The binder covered a largely helical surface of an HD domain-containing protein from Solirubrobacterales. Two tyrosines lay at the center of this patch, with a cluster of charged side chains on one side and a proline-containing loop on the other. Every structure and binding outcome described here came from computation, and none was measured.

Target sequence: MKEELDTAAPLDGPLDGPVDAPLDGPLRSPEHMESDLRELTATVQNPHLRRLLGAVFGESTPTWASYREAPAAKRYHQAYRHGLLEHSLAVAQAVGAISATFPGIDRDVAVTGALLHDIGKLDTYDLRGGEISMSDQGRLHGEIALGYYRIRRTIERLGGFPSDLAQAVLHIILSHHGSLEHGSPVVPCTREATLVHMIDNLGGRLGSFDRLEKELPAGEHWSAYDKALGAGAYFPAPPGTERQAA

Starting minibinder, 67 residues: DELPEMTMREAMLEVAILSVENQLAAMDAKGDDDEEKRRELERRLRALERELEAELAAQRAARRRRR

The binder met the target through its N-terminal loop and first helix. Each new design was made by mutating the best one so far, the incumbent, and was then compared with it.

## Design 1: T7F

Thr7, in the binder's N-terminal loop, only grazed the target's Tyr149. The model indicated that the T7F variant should bind much less tightly than the starting design. It could not be placed reliably on the target, so the contacts offered no explanation. The phenyl ring may have been too bulky, or the threonine may have helped to cap the start of the first helix. Thr7 was retained.

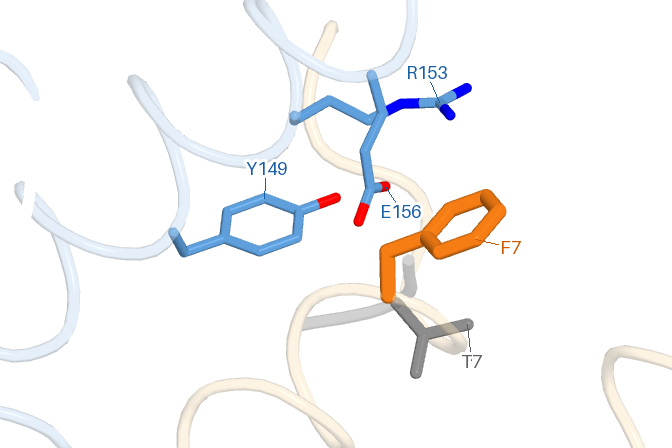
T7F beside the target's Tyr149, Arg153 and Glu156, with the old side chain in gray, the new one in orange and target residues in blue. Dashes in these pictures mark polar contacts in a single prediction; the text goes by what most predictions agree on, which may be fewer bonds.

## Design 2: S19R

Ser19, in the binder's first helix, rested against Pro185 in the target's loop. S19R was expected to improve binding. The arginine kept the proline contact and added a hydrogen bond to the backbone of the target's Leu180. Its long side chain probably helped by carrying a hydrogen-bond donor to a carbonyl beyond the reach of serine. This design became the incumbent.

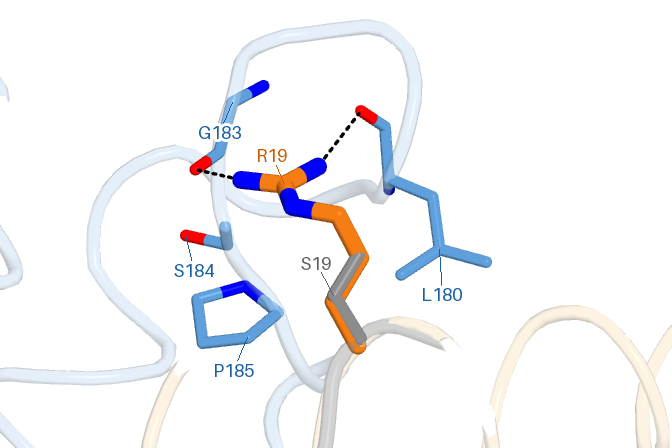
S19R with the target's Leu180, Gly183, Ser184 and Pro185.

## Design 3: D1S

Asp1, the binder's first residue, had no lasting contact with the target. Given D1S, the model expected essentially unaltered binding. The serine was equally uninvolved, and although the binder's Glu5 stopped packing against the target's Arg157, this had no evident cost. The mutation was not kept.

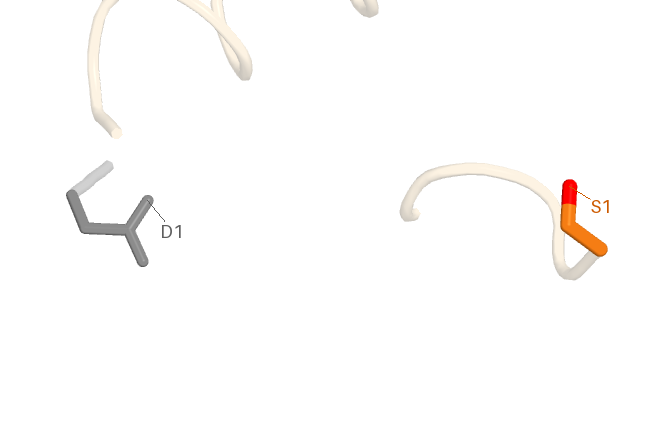
D1S, with the old binder laid onto the new pose and no target residue near enough to draw.

## Design 4: M6I

Met6, in the binder's loop, lay against the target's Tyr149 and Arg152 and formed a backbone hydrogen bond to its Glu156. Under M6I, predicted binding was better. Isoleucine preserved these interactions and also packed against the target's Arg153 and Glu156, while the binder's Glu5 lost its packing against Arg157. Charged side chains have nonpolar stems, and the branched, less flexible isoleucine probably fitted well among them. M6I was carried forward with S19R.

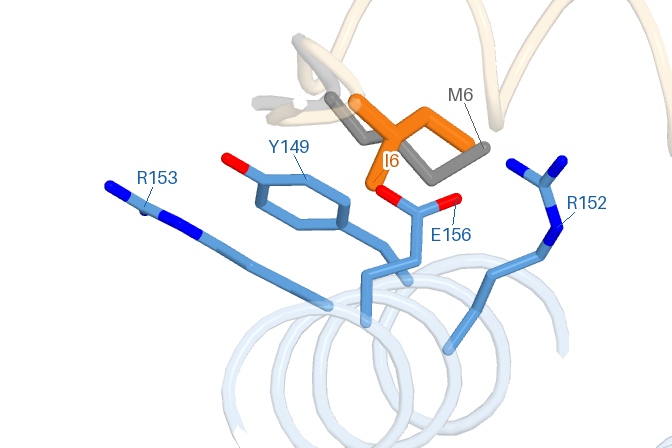
M6I among the target's Tyr149, Arg152, Arg153 and Glu156.

## Design 5: M8L/E10Q/M12V/R67Q

In the binder's first helix, Met8 touched the target's Gln137 and Tyr149, Glu10 brushed its Arg152, and Met12 lay across its His141, Ala145 and Leu146. Arg67, at the binder's C-terminus, had no steady partner. The M8L/E10Q/M12V/R67Q variant, set against the incumbent, was a stronger binder in the model.

Leu8 kept only the Tyr149 contact and Val12 only the His141 contact, while Gln10 remained marginal and Gln67 stayed free. The contacts therefore did not explain the gain. Replacing two flexible methionines may have lowered the cost of ordering the interface, but no single mutation could be credited. All four entered the incumbent.

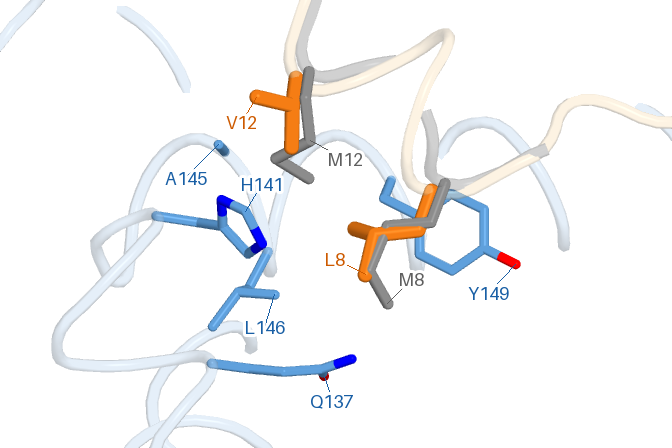
M8L and M12V facing the target's Gln137, His141, Ala145, Leu146 and Tyr149.

## Design 6: E49Q

Glu49, in the binder's second helix, did not engage the target. By the model's estimate, the E49Q variant should bind about as well as the incumbent. The glutamine made no steady contact either, so removing this charge apparently mattered little. The incumbent stood.

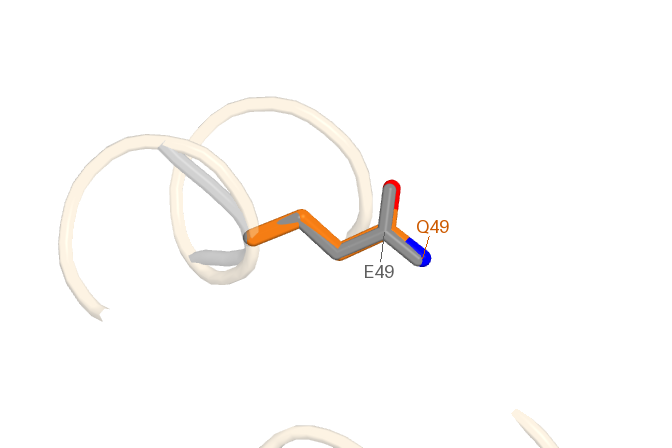
E49Q, with no target residue close enough to be shown.

## Design 7: I6M/L8M/V12M/R19S

These mutations restored four starting residues. The binder's Ile6 sat among the target's Tyr149, Arg152, Arg153 and Glu156, Leu8 touched Tyr149, and Val12 touched His141. Its Arg19 lay against the target's Leu180 and Pro185 and by now hydrogen-bonded to the backbones of both Leu180 and Ser184. I6M/L8M/V12M/R19S was expected to weaken binding greatly.

Met8 regained Gln137 and Met12 regained Ala145, but Met6 gave up side-chain packing against Glu156, and Ser19 kept only Pro185. The decline was consistent with undoing the separate gains at positions 6 and 19. It also suggested that Gln10 and Gln67, both still present, could not sustain the improvement by themselves. The reversions were discarded.

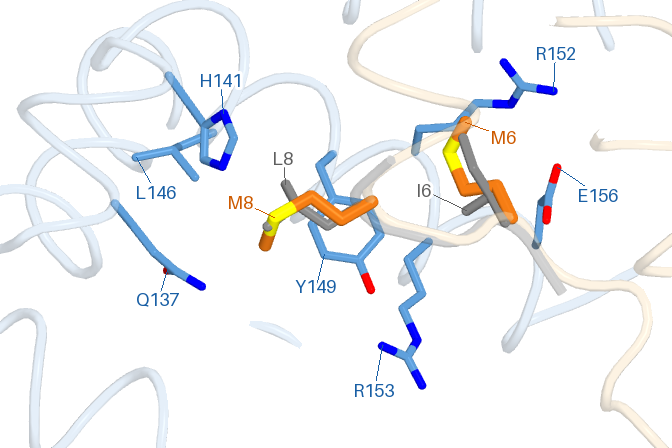
I6M and L8M near the target's Gln137, Tyr149, Arg152, Arg153 and Glu156.

## Design 8: L8G

The binder's Leu8 leaned on the ring of the target's Tyr149. Given L8G, the model expected sharply diminished binding, and it found no dependable arrangement for the complex. Glycine offers no side chain for packing and also tends to destabilize helices, so either effect could have been responsible. Leu8 stayed.

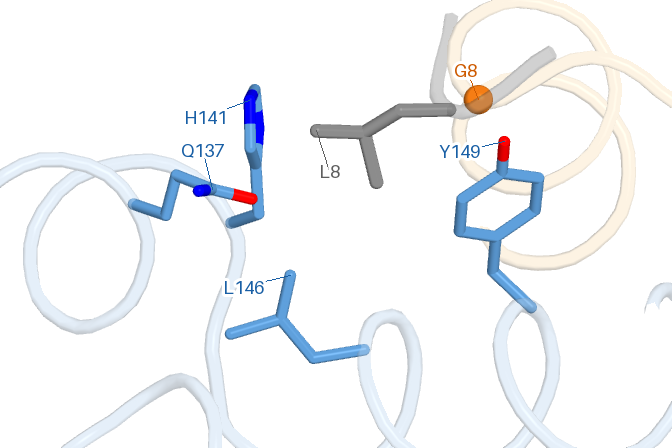
L8G opposite the target's Gln137, His141, Leu146 and Tyr149.

## Design 9: K37R

Lys37, in the binder's second helix, had no regular partner on the target. Under K37R, computed binding was practically unaffected. Arginine conserved the positive charge and likewise stayed out of the interface. The mutation was not adopted.

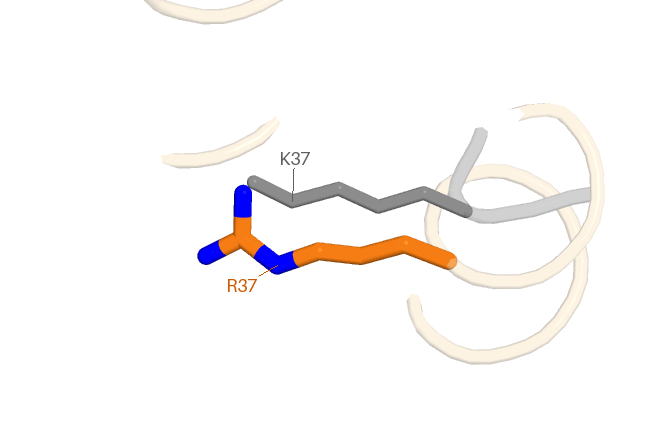
K37R, with no target residue within drawing distance.

## Design 10: T7S/E14R/V15I/A54L

The binder's Thr7 skimmed the target's Tyr149, and its Glu14 formed a hydrogen bond to Tyr148 and a salt bridge with Arg152. Val15 nestled against the target's Ala145, Tyr148 and Pro185, whereas Ala54, in the binder's second helix, made no contact. Set against the incumbent, the T7S/E14R/V15I/A54L variant was predicted to be a far weaker binder.

Arg14 lost both polar interactions. Ile15 added a contact with the target's Leu174, Ser7 remained peripheral and Leu54 stayed clear. The binder's loop also changed partners: Leu3 met the target's Ile155 and Pro4 made a backbone hydrogen bond to Arg152, while Glu5 lost its salt bridge with Arg157 and Ile6 lost Arg153. Reversing the charge beside Arg152 was a plausible cause of the decline, although it was not tested alone. None of the four was kept.

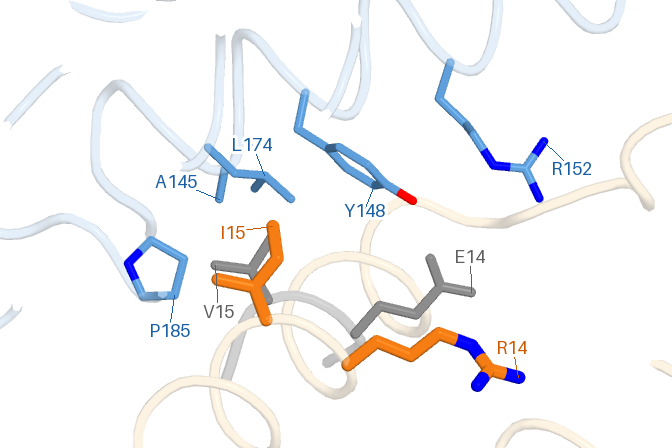
V15I and E14R with the target's Ala145, Tyr148, Arg152, Leu174 and Pro185.

## Design 11: E40R

Glu40 belonged to the binder's second helix and formed no persistent target contact. According to the model, the E40R variant should bind about as tightly as the incumbent. Arg40 found no partner, and the salt bridge between the binder's Glu5 and the target's Arg157 disappeared, hinting that it was dispensable. The incumbent was unchanged.

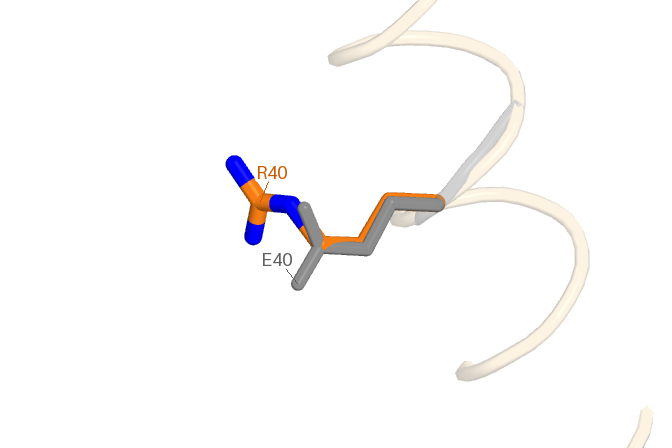
E40R, with no target residue near enough to appear.

## Design 12: E21Q

Glu21 lay in the binder's first helix but had no steady contact with the target. E21Q was expected to leave binding much as it was. The glutamine also remained free, presumably because this position pointed away from the binding face. Glu21 was retained.

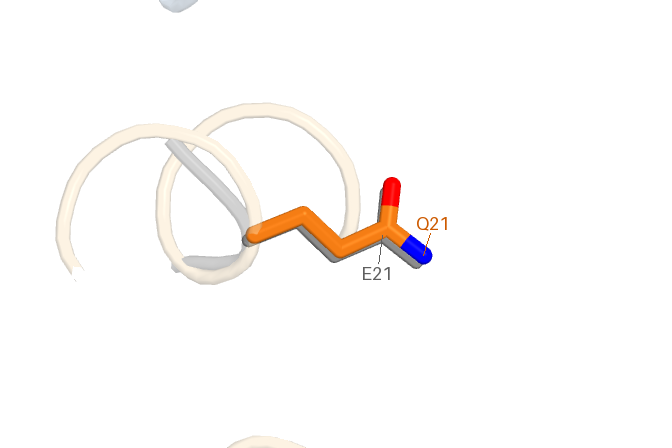
E21Q, with no target residue close enough to draw.

## Design 13: E5D/L8P/A11S/R19A

The binder's Glu5 touched the target's Arg153 and paired with its Arg157. Leu8 contacted Tyr149, Ala11 sat against both Tyr148 and Tyr149, and Arg19 hydrogen-bonded to the target's backbone at Leu180 and Ser184. Given E5D/L8P/A11S/R19A, the model expected severely diminished binding.

No trustworthy complex emerged, leaving the cause uncertain. Proline could have distorted the start of the helix, serine put a hydroxyl against the aromatic rings, and Ala19 could not reproduce the arginine's hydrogen bonds. The design was set aside.

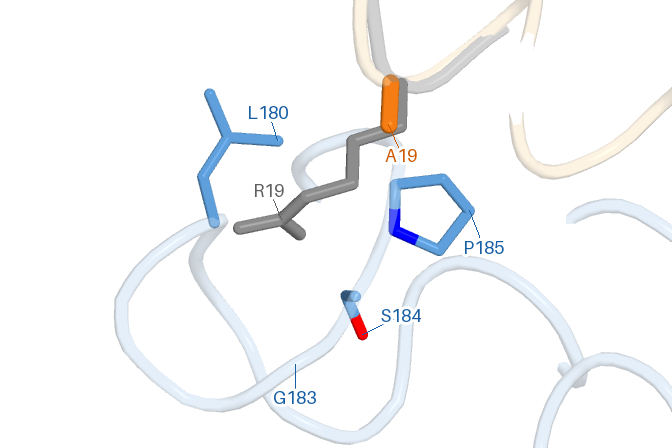
R19A beside the target's Leu180, Gly183, Ser184 and Pro185.

## Design 14: E5M

Glu5, in the binder's loop, lay along the target's Arg153 and made a salt bridge with Arg157. Under E5M, modelled binding was about the same. Methionine could not form the salt bridge, but it packed against the target's Arg153, Glu156 and Arg157. Either the added packing compensated, or the ion pair had contributed little. Glu5 remained in the incumbent.

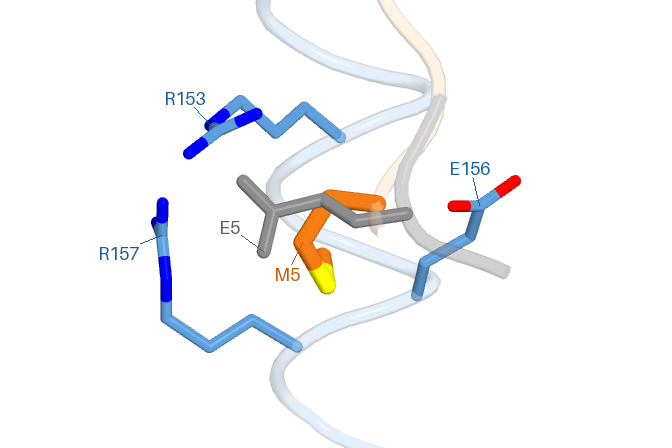
E5M against the target's Arg153, Glu156 and Arg157.

## Design 15: E5Y/L8W/A11K/L18F

The binder's Glu5 met the target's Arg153 and Arg157, Leu8 and Ala11 lay against the central tyrosines, and Leu18 rested on the target's Pro185 and Val186. Compared with the incumbent, the E5Y/L8W/A11K/L18F variant was a much weaker binder in the prediction.

Its position on the target could not be established. All four side chains had grown, so crowding was a reasonable suspicion, particularly where a long, charged lysine replaced alanine. The individual effects could not be separated, and all four mutations were dropped.

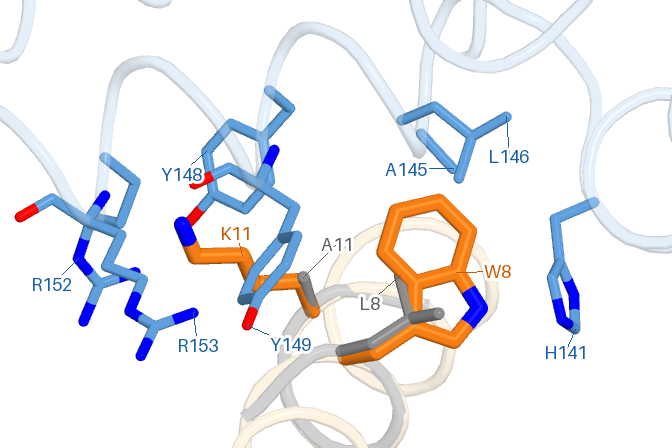
L8W and A11K, laid onto the earlier design's pose, near the target's His141, Ala145, Leu146, Tyr148 and Tyr149.

## Design 16: E5P/A11L/R19Q/N22S

The binder's Glu5 paired with the target's Arg157, and Ala11 adjoined its two tyrosines. Arg19 and Asn22 both touched the target's Leu180 and hydrogen-bonded to its backbone, the arginine at Leu180 and Ser184 and the asparagine at Pro185. The model indicated that the E5P/A11L/R19Q/N22S variant should bind far less tightly than the incumbent.

The bound arrangement was too uncertain to read contacts from. Leucine may have crowded the tyrosines, the shorter residues at 19 and 22 may have fallen short of the backbone, and proline may have reshaped the binder's loop. The incumbent was kept.

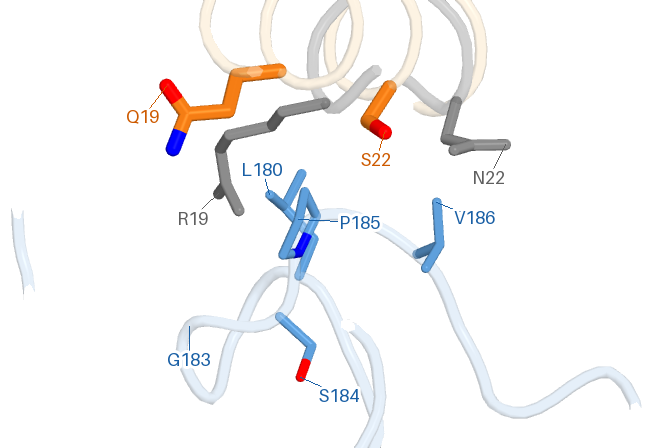
R19Q and N22S alongside the target's Leu180, Gly183, Ser184, Pro185 and Val186.

## What the predictions favored

The best design overall was design 5, which carried M6I/M8L/E10Q/M12V/S19R/R67Q. It had a confidently modelled interface and was predicted to bind far better than the starting design.

Final sequence: DELPEITLRQAVLEVAILRVENQLAAMDAKGDDDEEKRRELERRLRALERELEAELAAQRAARRRRQ

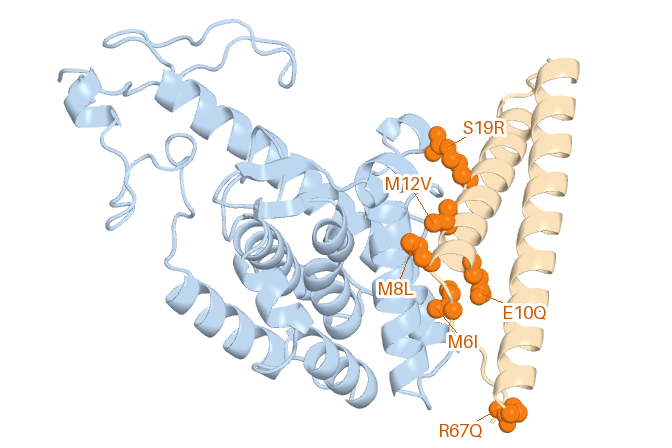
The final complex, with the target in pale blue, the binder in pale orange and side chains that differ from the start as orange spheres.

The predictions favored a compact nonpolar face on the binder: Ile6 between the target's Tyr149 and its charged cluster, Leu8 and Ala11 on the tyrosines, Val12 on His141, and Val15 and Leu18 against Pro185. Polar contacts flanked this face. The binder's Glu14 complemented the target's Tyr148 and Arg152, while Arg19 and Asn22 supplied hydrogen-bond donors to the backbone from Leu180 to Pro185. Ile6 and Arg19 had the clearest support, since each improved predicted binding alone. Position 5 accepted glutamate or methionine, and single mutations outside the interface made little difference.

The predictions argued against phenylalanine at binder position 7 and glycine at position 8. Less certainly, because these were tried only in combination, they disfavored a positive charge at 14, proline or tryptophan at 8, shorter side chains at 22 and anything larger than alanine at 11.